Point mutations in a minibinder designed against a Bacteroidales S24/S26 family peptidase

The target was an S24/S26 family peptidase from Bacteroidales, or possibly one domain of it. The site comprised a long, glycine-rich N-terminal loop, the helix after it and nearby strands, and the binder was a 74-residue minibinder. All structures and effects reported here came from a structural model and, although plausible, have not been verified by experiment.

Target sequence: MDDVNEGFPAGGDASGCGSLVLDNDEFFGQVSSLLAAGQRVTLRAQGNSMFPFIAGGRDSVVLQGARGAAVGDIVLARVPGLGYVVHRVYRVGGGWLLLMGDGNLHRTERCRACDVVGCVVRIVRGRRVVDCSSPAERMLAACWRVLLPVRRYLLWVARRCAAMAGN

Starting binder sequence: QKNYIEGYDGDELYKFEFKRYKGKIRIAKAKPGSDKAFLLRDENGNILEFDTLSEAIKYLEENFKVILAAFNFV

Modelled complex:
Amino acid sequence: MDDVNEGFPAGGDASGCGSLVLDNDEFFGQVSSLLAAGQRVTLRAQGNSMFPFIAGGRDSVVLQGARGAAVGDIVLARVPGLGYVVHRVYRVGGGWLLLMGDGNLHRTERCRACDVVGCVVRIVRGRRVVDCSSPAERMLAACWRVLLPVRRYLLWVARRCAAMAGN
Amino acid sequence: QKNYIEGYDGDELYKFEFKRYKGKIRIAKAKPGSDKAFLLRDENGNILEFDTLSEAIKYLEENFKVILAAFNFV
């Protein structure tokens, strides 16, 4: 059985070495370790659970180690029974957080504050950089949270605008 | 589809893969579209080796403008 590494060449001076496979738990475990050591980490967005604030295939996010999580923050968290997610803090309680993807209408994830391993501080869109701590971005996040009852319609509009811009 | 690491060396984007060799971790770098990959070496020409994956990833973060790509966030 040949283990073909799709999209990575087998030639050159690396041919005598075995490939190390990165599953999600190992991958995010290493990301978590870097963040805990004070390193910033850039992740390429590949899903759309945080649309419209983060779009897969277009955006990257810059993560920093967790210093606490407040409503409106976007966090990397290890959710018990589910794994790692990058979602927005929707509610904070006594020692727990409720997370929700911006593109979700109903699904939420519950975790402890200690399960948060990092926070998104910047969104990189080509040459444009969005500062997640800016007053404008914080206001947009607050509006998005408050407007949850009509989010279905807001997402419809946002998806159509994104499709037109991709022309 | 699998998790991968890309990084810029100057203006060029490269793809990186971790390699295991005799209990050590090495890093291979490949330019998109190339049929060859090359191991990262220090300034003296010695192949870079790491004891842990965390150390290898930290090296990439420090020396290449790294973008980590994970398939499927839950």

In the starting model, the binder's second strand paired with the backbone of target Gly18 and Leu20, and its fourth strand with target Thr42 and Arg44. Each round made one mutation in the parent sequence, meaning the best design up to that point.

Round 1 put isoleucine in place of Leu68, in the binder's fourth strand, and was predicted to be deleterious. The leucine had rested against target Phe27, Val41 and Leu43 while its backbone hydrogen-bonded to Thr42 and Arg44. With isoleucine, the binder could not be placed reliably. Branching next to the backbone may have suited this hydrophobic patch less well, and leucine was kept.

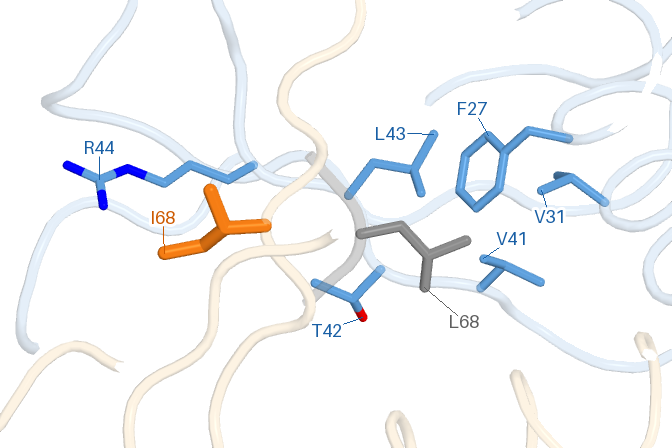
Isoleucine (orange) in place of binder Leu68 (gray), with target residues including Phe27, Val41 and Leu43 in blue. Throughout, dashed lines are the polar contacts of just the one model drawn; the description keeps to bonds found in a majority of the models.

In round 2, lysine in place of Asn3, in the binder's N-terminal loop, came out behind in the prediction. The asparagine had hydrogen-bonded to target Asn24 and the backbone of Leu22 while lying against Leu22 and Phe27. The variant gave no dependable binding mode and was dropped. A long, charged side chain probably could not reproduce the short amide's hydrogen bonds.

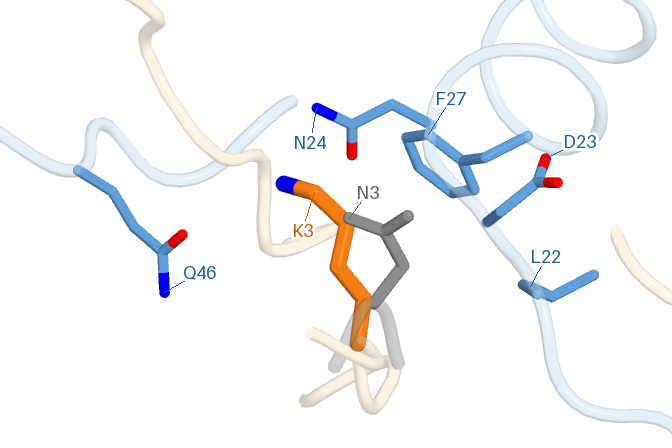
Lysine in place of binder Asn3, with target Leu22, Asn24 and Phe27.

Tyrosine in place of Val66, in the fourth strand, was computed to be unfavorable in round 3 and was discarded. The valine had made no consistent contact with the target, and the variant's placement was uncertain, so the contacts did not explain the result.

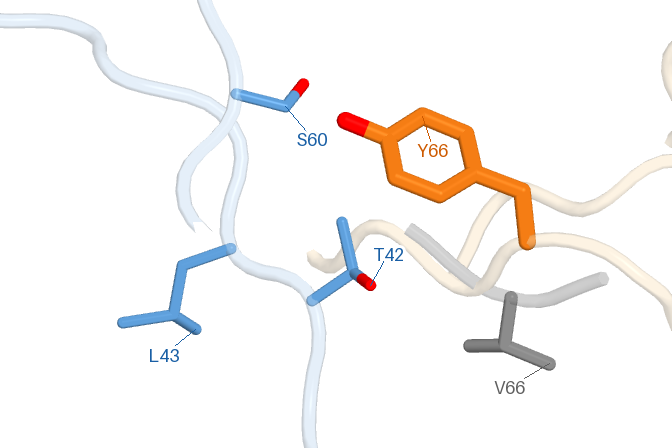
Tyrosine in place of binder Val66, overlaid on the parent's pose, with target Thr42, Leu43 and Ser60.

Round 4 introduced tyrosine in place of Leu39, in the loop after the third strand, and was expected to reduce affinity. The leucine had touched target Asp13 and Ala14, with a backbone hydrogen bond to Asp13. No trustworthy complex emerged for the variant, perhaps because the larger ring was hard to accommodate between the loops. The parent sequence stood.

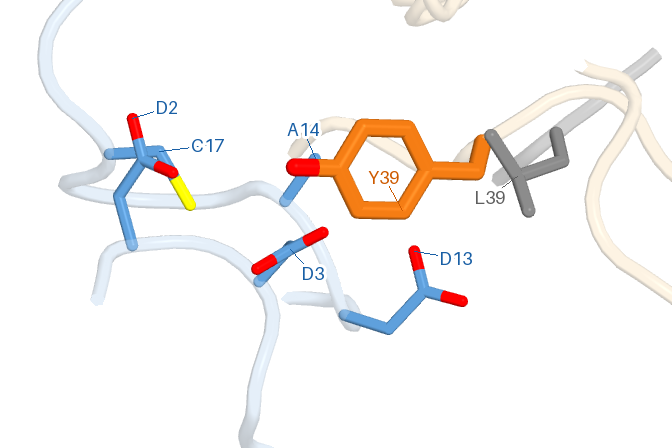
Tyrosine in place of binder Leu39, with target Asp3, Asp13 and Ala14.

Asparagine in place of Leu68 was predicted to be damaging in round 5 and was not retained. Where leucine had sat against target Phe27, Val41 and Leu43, the model now settled on no clear arrangement. Burying an amide among these nonpolar side chains would probably have stripped it of water without supplying hydrogen-bond partners.

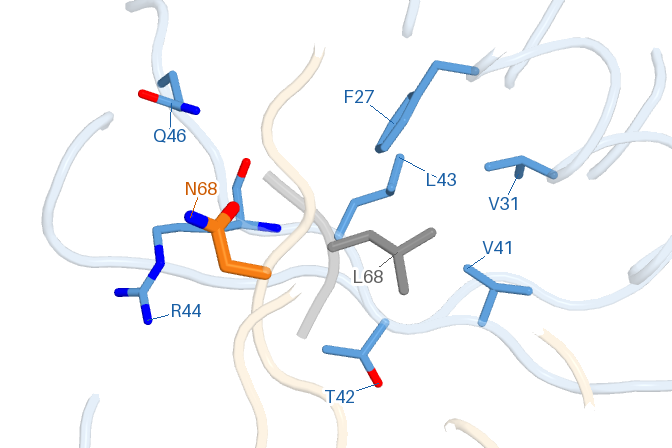
Asparagine in place of binder Leu68, overlaid on the parent's pose, with target Phe27, Val41 and Leu43.

In round 6, phenylalanine in place of Leu68 came out far ahead in the prediction. The new residue kept the strand pairing and the contacts with target Phe27, Val41 and Leu43, and also reached Val31 and Leu34 on the target helix. The binder shifted, bringing its Lys19 to target Phe8 and Gly12 and its Tyr21 to target Gly16, while binder Leu39 and Leu53 left target Ala14 and Leu20, respectively. Together with the isoleucine and asparagine results, this suggested a hydrophobic pocket that a large, flat ring filled more completely. The variant became the parent sequence.

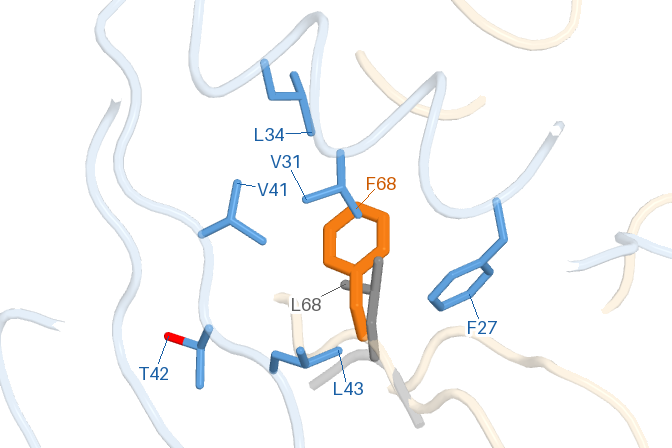
Phenylalanine in place of binder Leu68, with target Phe27, Val31, Leu34, Val41 and Leu43.

Round 7 placed lysine in place of Phe71, in the C-terminal loop, and was predicted to be beneficial. The phenylalanine had lacked a stable target contact, and the lysine only grazed target Gln46. Elsewhere, binder Glu17 gained a hydrogen bond to the backbone of target Gly11, and binder Val74 lost its contacts with target Val85 and Val86. A charged side chain may have suited a position at the rim of the interface, but the contacts offered no clear explanation. Lys71 was carried forward.

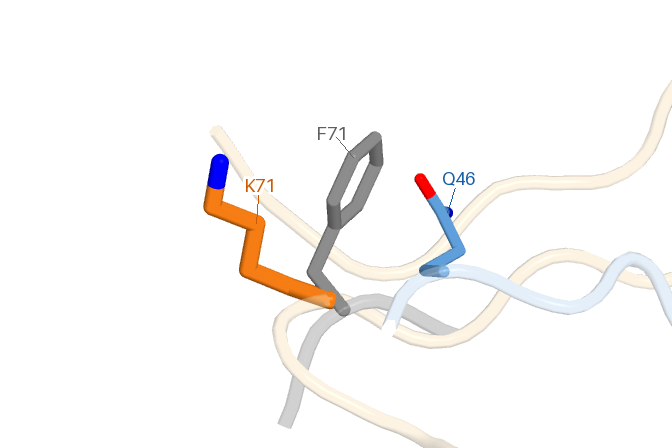
Lysine in place of binder Phe71, with target Gln46.

Proline in place of Ala70, in the same loop, was expected to enhance affinity in round 8. Like alanine, proline lay against target Phe27 and Phe28 and made a backbone hydrogen bond to Gln46. Farther away, binder Lys36 and Leu39 gained hydrogen bonds to target Glu6 and Asp3, respectively, and binder Lys19 left target Phe8. Because proline's ring restricts the backbone, it may have held the loop in its bound shape. Pro70 joined Phe68 and Lys71 in the parent sequence.

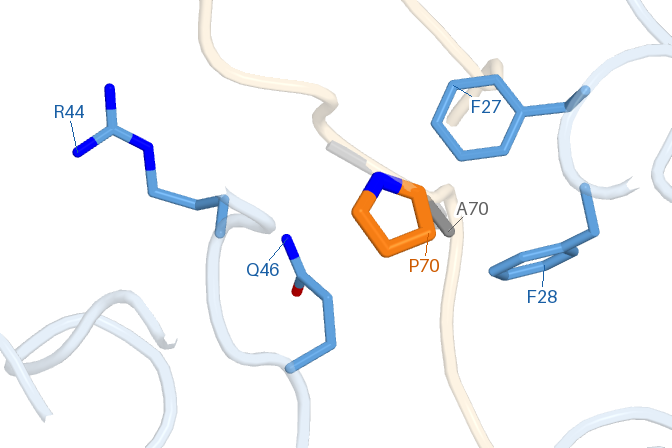
Proline in place of binder Ala70, with target Phe27, Phe28 and Gln46.

In round 9, glutamine in place of Ser54, in the binder's helix, was predicted to be neutral. The serine's hydrogen bond to target Gln30 gave way to glancing contact with Gln30 and Ser33, and binder Ile25 replaced Phe18 against target Leu20. That hydrogen bond apparently contributed little, and serine stayed.

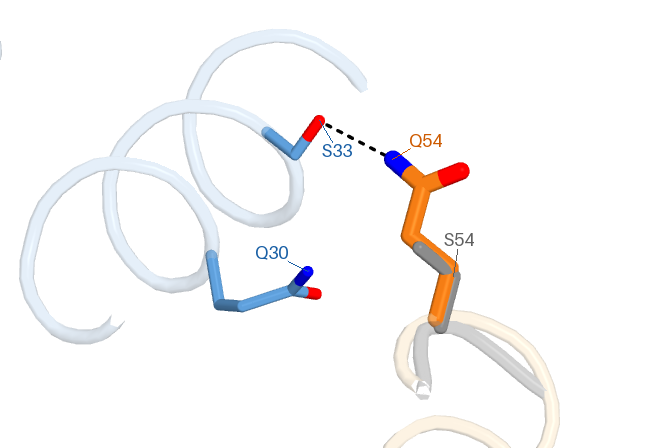
Glutamine in place of binder Ser54, with target Gln30 and Ser33.

Valine in place of Ile5, in the first strand, came out level with the parent sequence in the round 10 prediction and was not adopted. Isoleucine had only brushed target Leu22 and Phe27, so losing that contact probably cost little. Binder Lys19 settled against target Phe8 and Ser19, while the hydrogen bonds gained in round 8 disappeared.

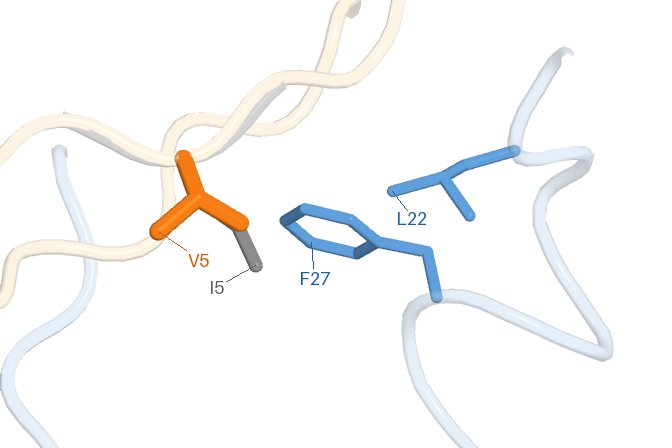
Valine in place of binder Ile5, with target Leu22 and Phe27.

Round 11 tried isoleucine in place of Asp35, in the loop after the third strand, with no clear change in expected affinity. Backbone hydrogen bonding to target Ala10 was replaced by faint contact with Pro9, Ala10 and Gly11. The binder's second strand also lost contacts with the target loop, although binder Ile25 reached target Leu20. The added hydrophobic surface seemed to find little to cover, and aspartate remained.

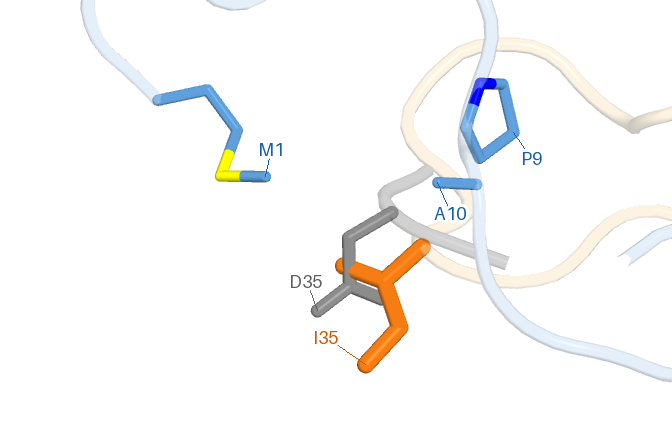
Isoleucine in place of binder Asp35, with target Met1, Pro9 and Ala10.

Asparagine in place of Leu39 was predicted to be tolerated in round 12, but was not taken forward. By then the leucine lay against target Asp3 and Phe8, with a backbone hydrogen bond to Asp3. Asparagine kept only the Phe8 contact, and binder Ile5 moved against target Leu22. This position may have accepted a similarly sized residue more readily than a bulky one, though tyrosine had been tested in a different parent sequence and pose.

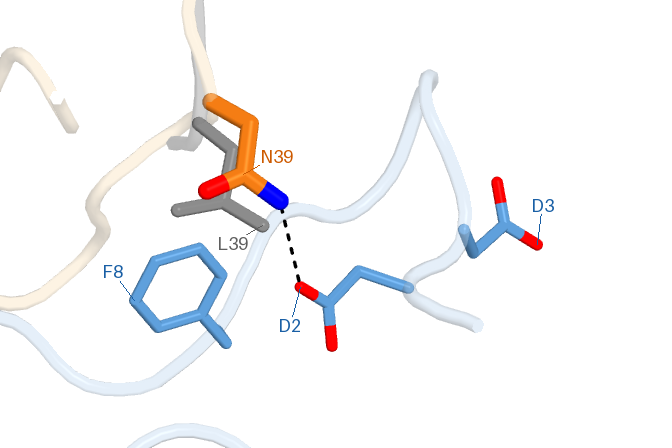
Asparagine in place of binder Leu39, with target Asp2, Asp3 and Phe8.

In round 13, phenylalanine in place of Ser34, in the same loop, was computed to be neither favorable nor unfavorable. Both residues merely skimmed target Ala10, suggesting that the ring had no pocket to enter. Contacts elsewhere were gained with target Phe8 and Leu20 and lost with Asp3 and Glu6. Serine was retained.

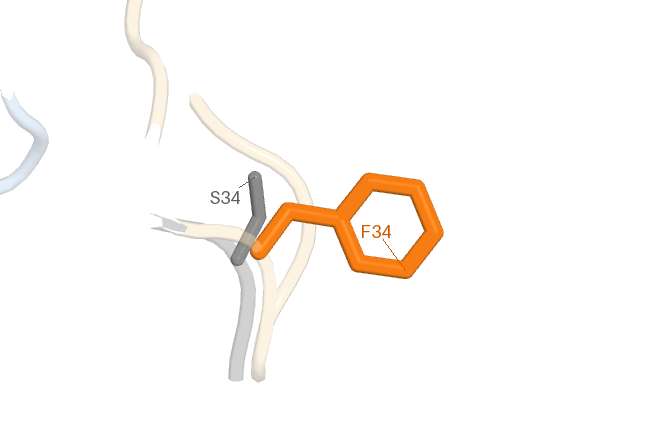
Phenylalanine in place of binder Ser34, with no target residue near enough to be drawn.

Round 14 put glutamine in place of Pro70 and was predicted to be strongly deleterious. Glutamine preserved the contacts with target Phe27 and Phe28 and the backbone hydrogen bond to Gln46, and binder Ile5 gained contact with target Leu22, so the contacts did not account for the drop. Glutamine, like alanine, lacks proline's rigidity, and it may have paid a further penalty for bringing a long polar side chain beside aromatic rings. Proline was kept.

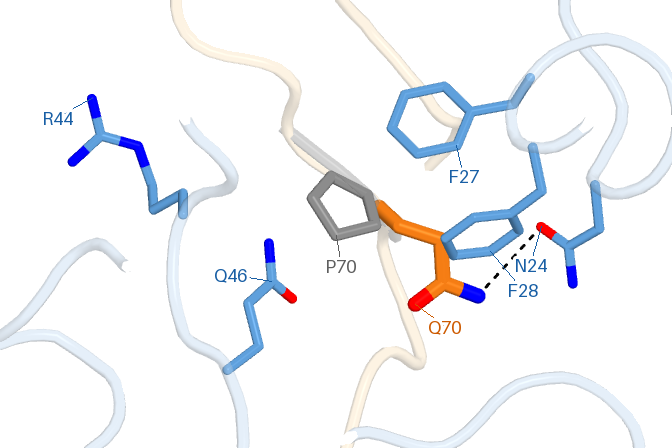
Glutamine in place of binder Pro70, with target Phe27, Phe28 and Gln46.

Phenylalanine in place of Asn72, in the C-terminal loop, left predicted affinity about the same in round 15 and was set aside. Either side chain made only marginal contact with target Gln46. Binder Leu39 and Arg41 lost their interactions with target Asp3, including the arginine's salt bridge, at no evident cost.

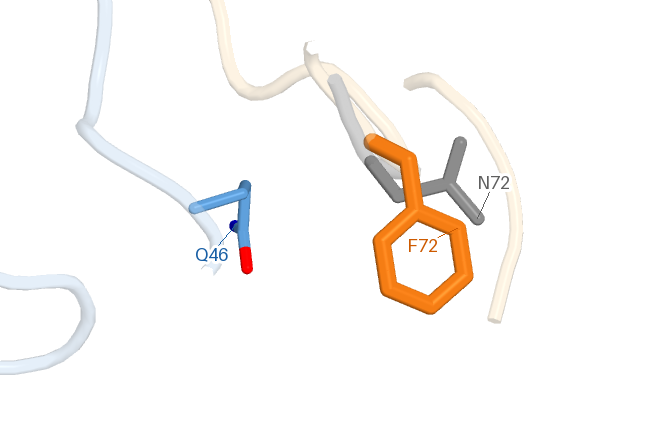
Phenylalanine in place of binder Asn72, with target Gln46.

In round 16, valine in place of Phe73, in the same loop, was predicted to be neutral. Phenylalanine had lain against target Leu43 and Val86, whereas valine met Phe28, Val85 and Val86. Binder Ile5 also reached target Leu22, and binder Leu39 left target Asp3. One set of hydrophobic contacts apparently substituted for another, and the parent sequence was unchanged.

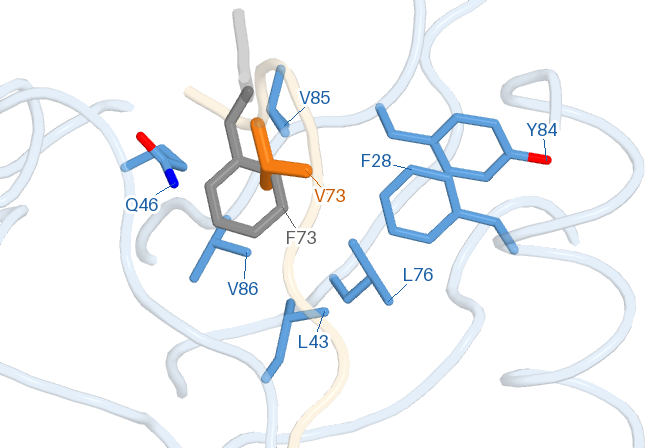
Valine in place of binder Phe73, with target Phe28, Leu43, Val85 and Val86.

The best design overall carried phenylalanine in place of Leu68, proline in place of Ala70 and lysine in place of Phe71. It came out far ahead of the starting design in the prediction, and its interface was modelled with confidence.

Final binder sequence: QKNYIEGYDGDELYKFEFKRYKGKIRIAKAKPGSDKAFLLRDENGNILEFDTLSEAIKYLEENFKVIFAPKNFV

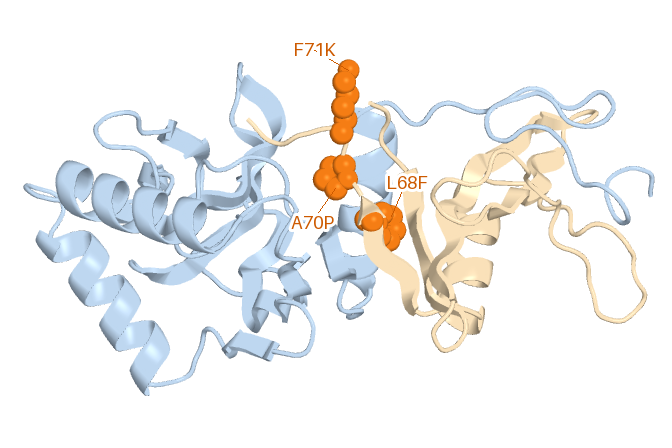
The whole final complex, with the target in pale blue, the binder in pale orange and the side chains of binder Phe68, Pro70 and Lys71 as orange spheres.

The predictions favored, above all, a binder strand paired with target Thr42 and Arg44 that presented an aromatic ring at position 68 to target Phe27, Val31, Leu34 and Val41. They also favored a rigid proline at binder position 70 against target Phe27 and Phe28, and lysine over phenylalanine at 71, while either hydrophobic residue tried served at 73. Asparagine was preferred at binder position 3, where it hydrogen-bonded to target Leu22 and Asn24. The second strand's pairing with the target loop and the salt bridge from binder Glu6 to target Arg44 were present in both the starting and final models, but were not tested by mutation.

The predictions disfavored isoleucine or asparagine at binder position 68, glutamine at 70 and lysine at 3, as well as tyrosine at 39 or 66 in the starting design. Hydrophobic side chains at the peripheral positions 34, 35 and 72 brought no predicted gain, suggesting that added nonpolar bulk helped only where the target offered a pocket for it.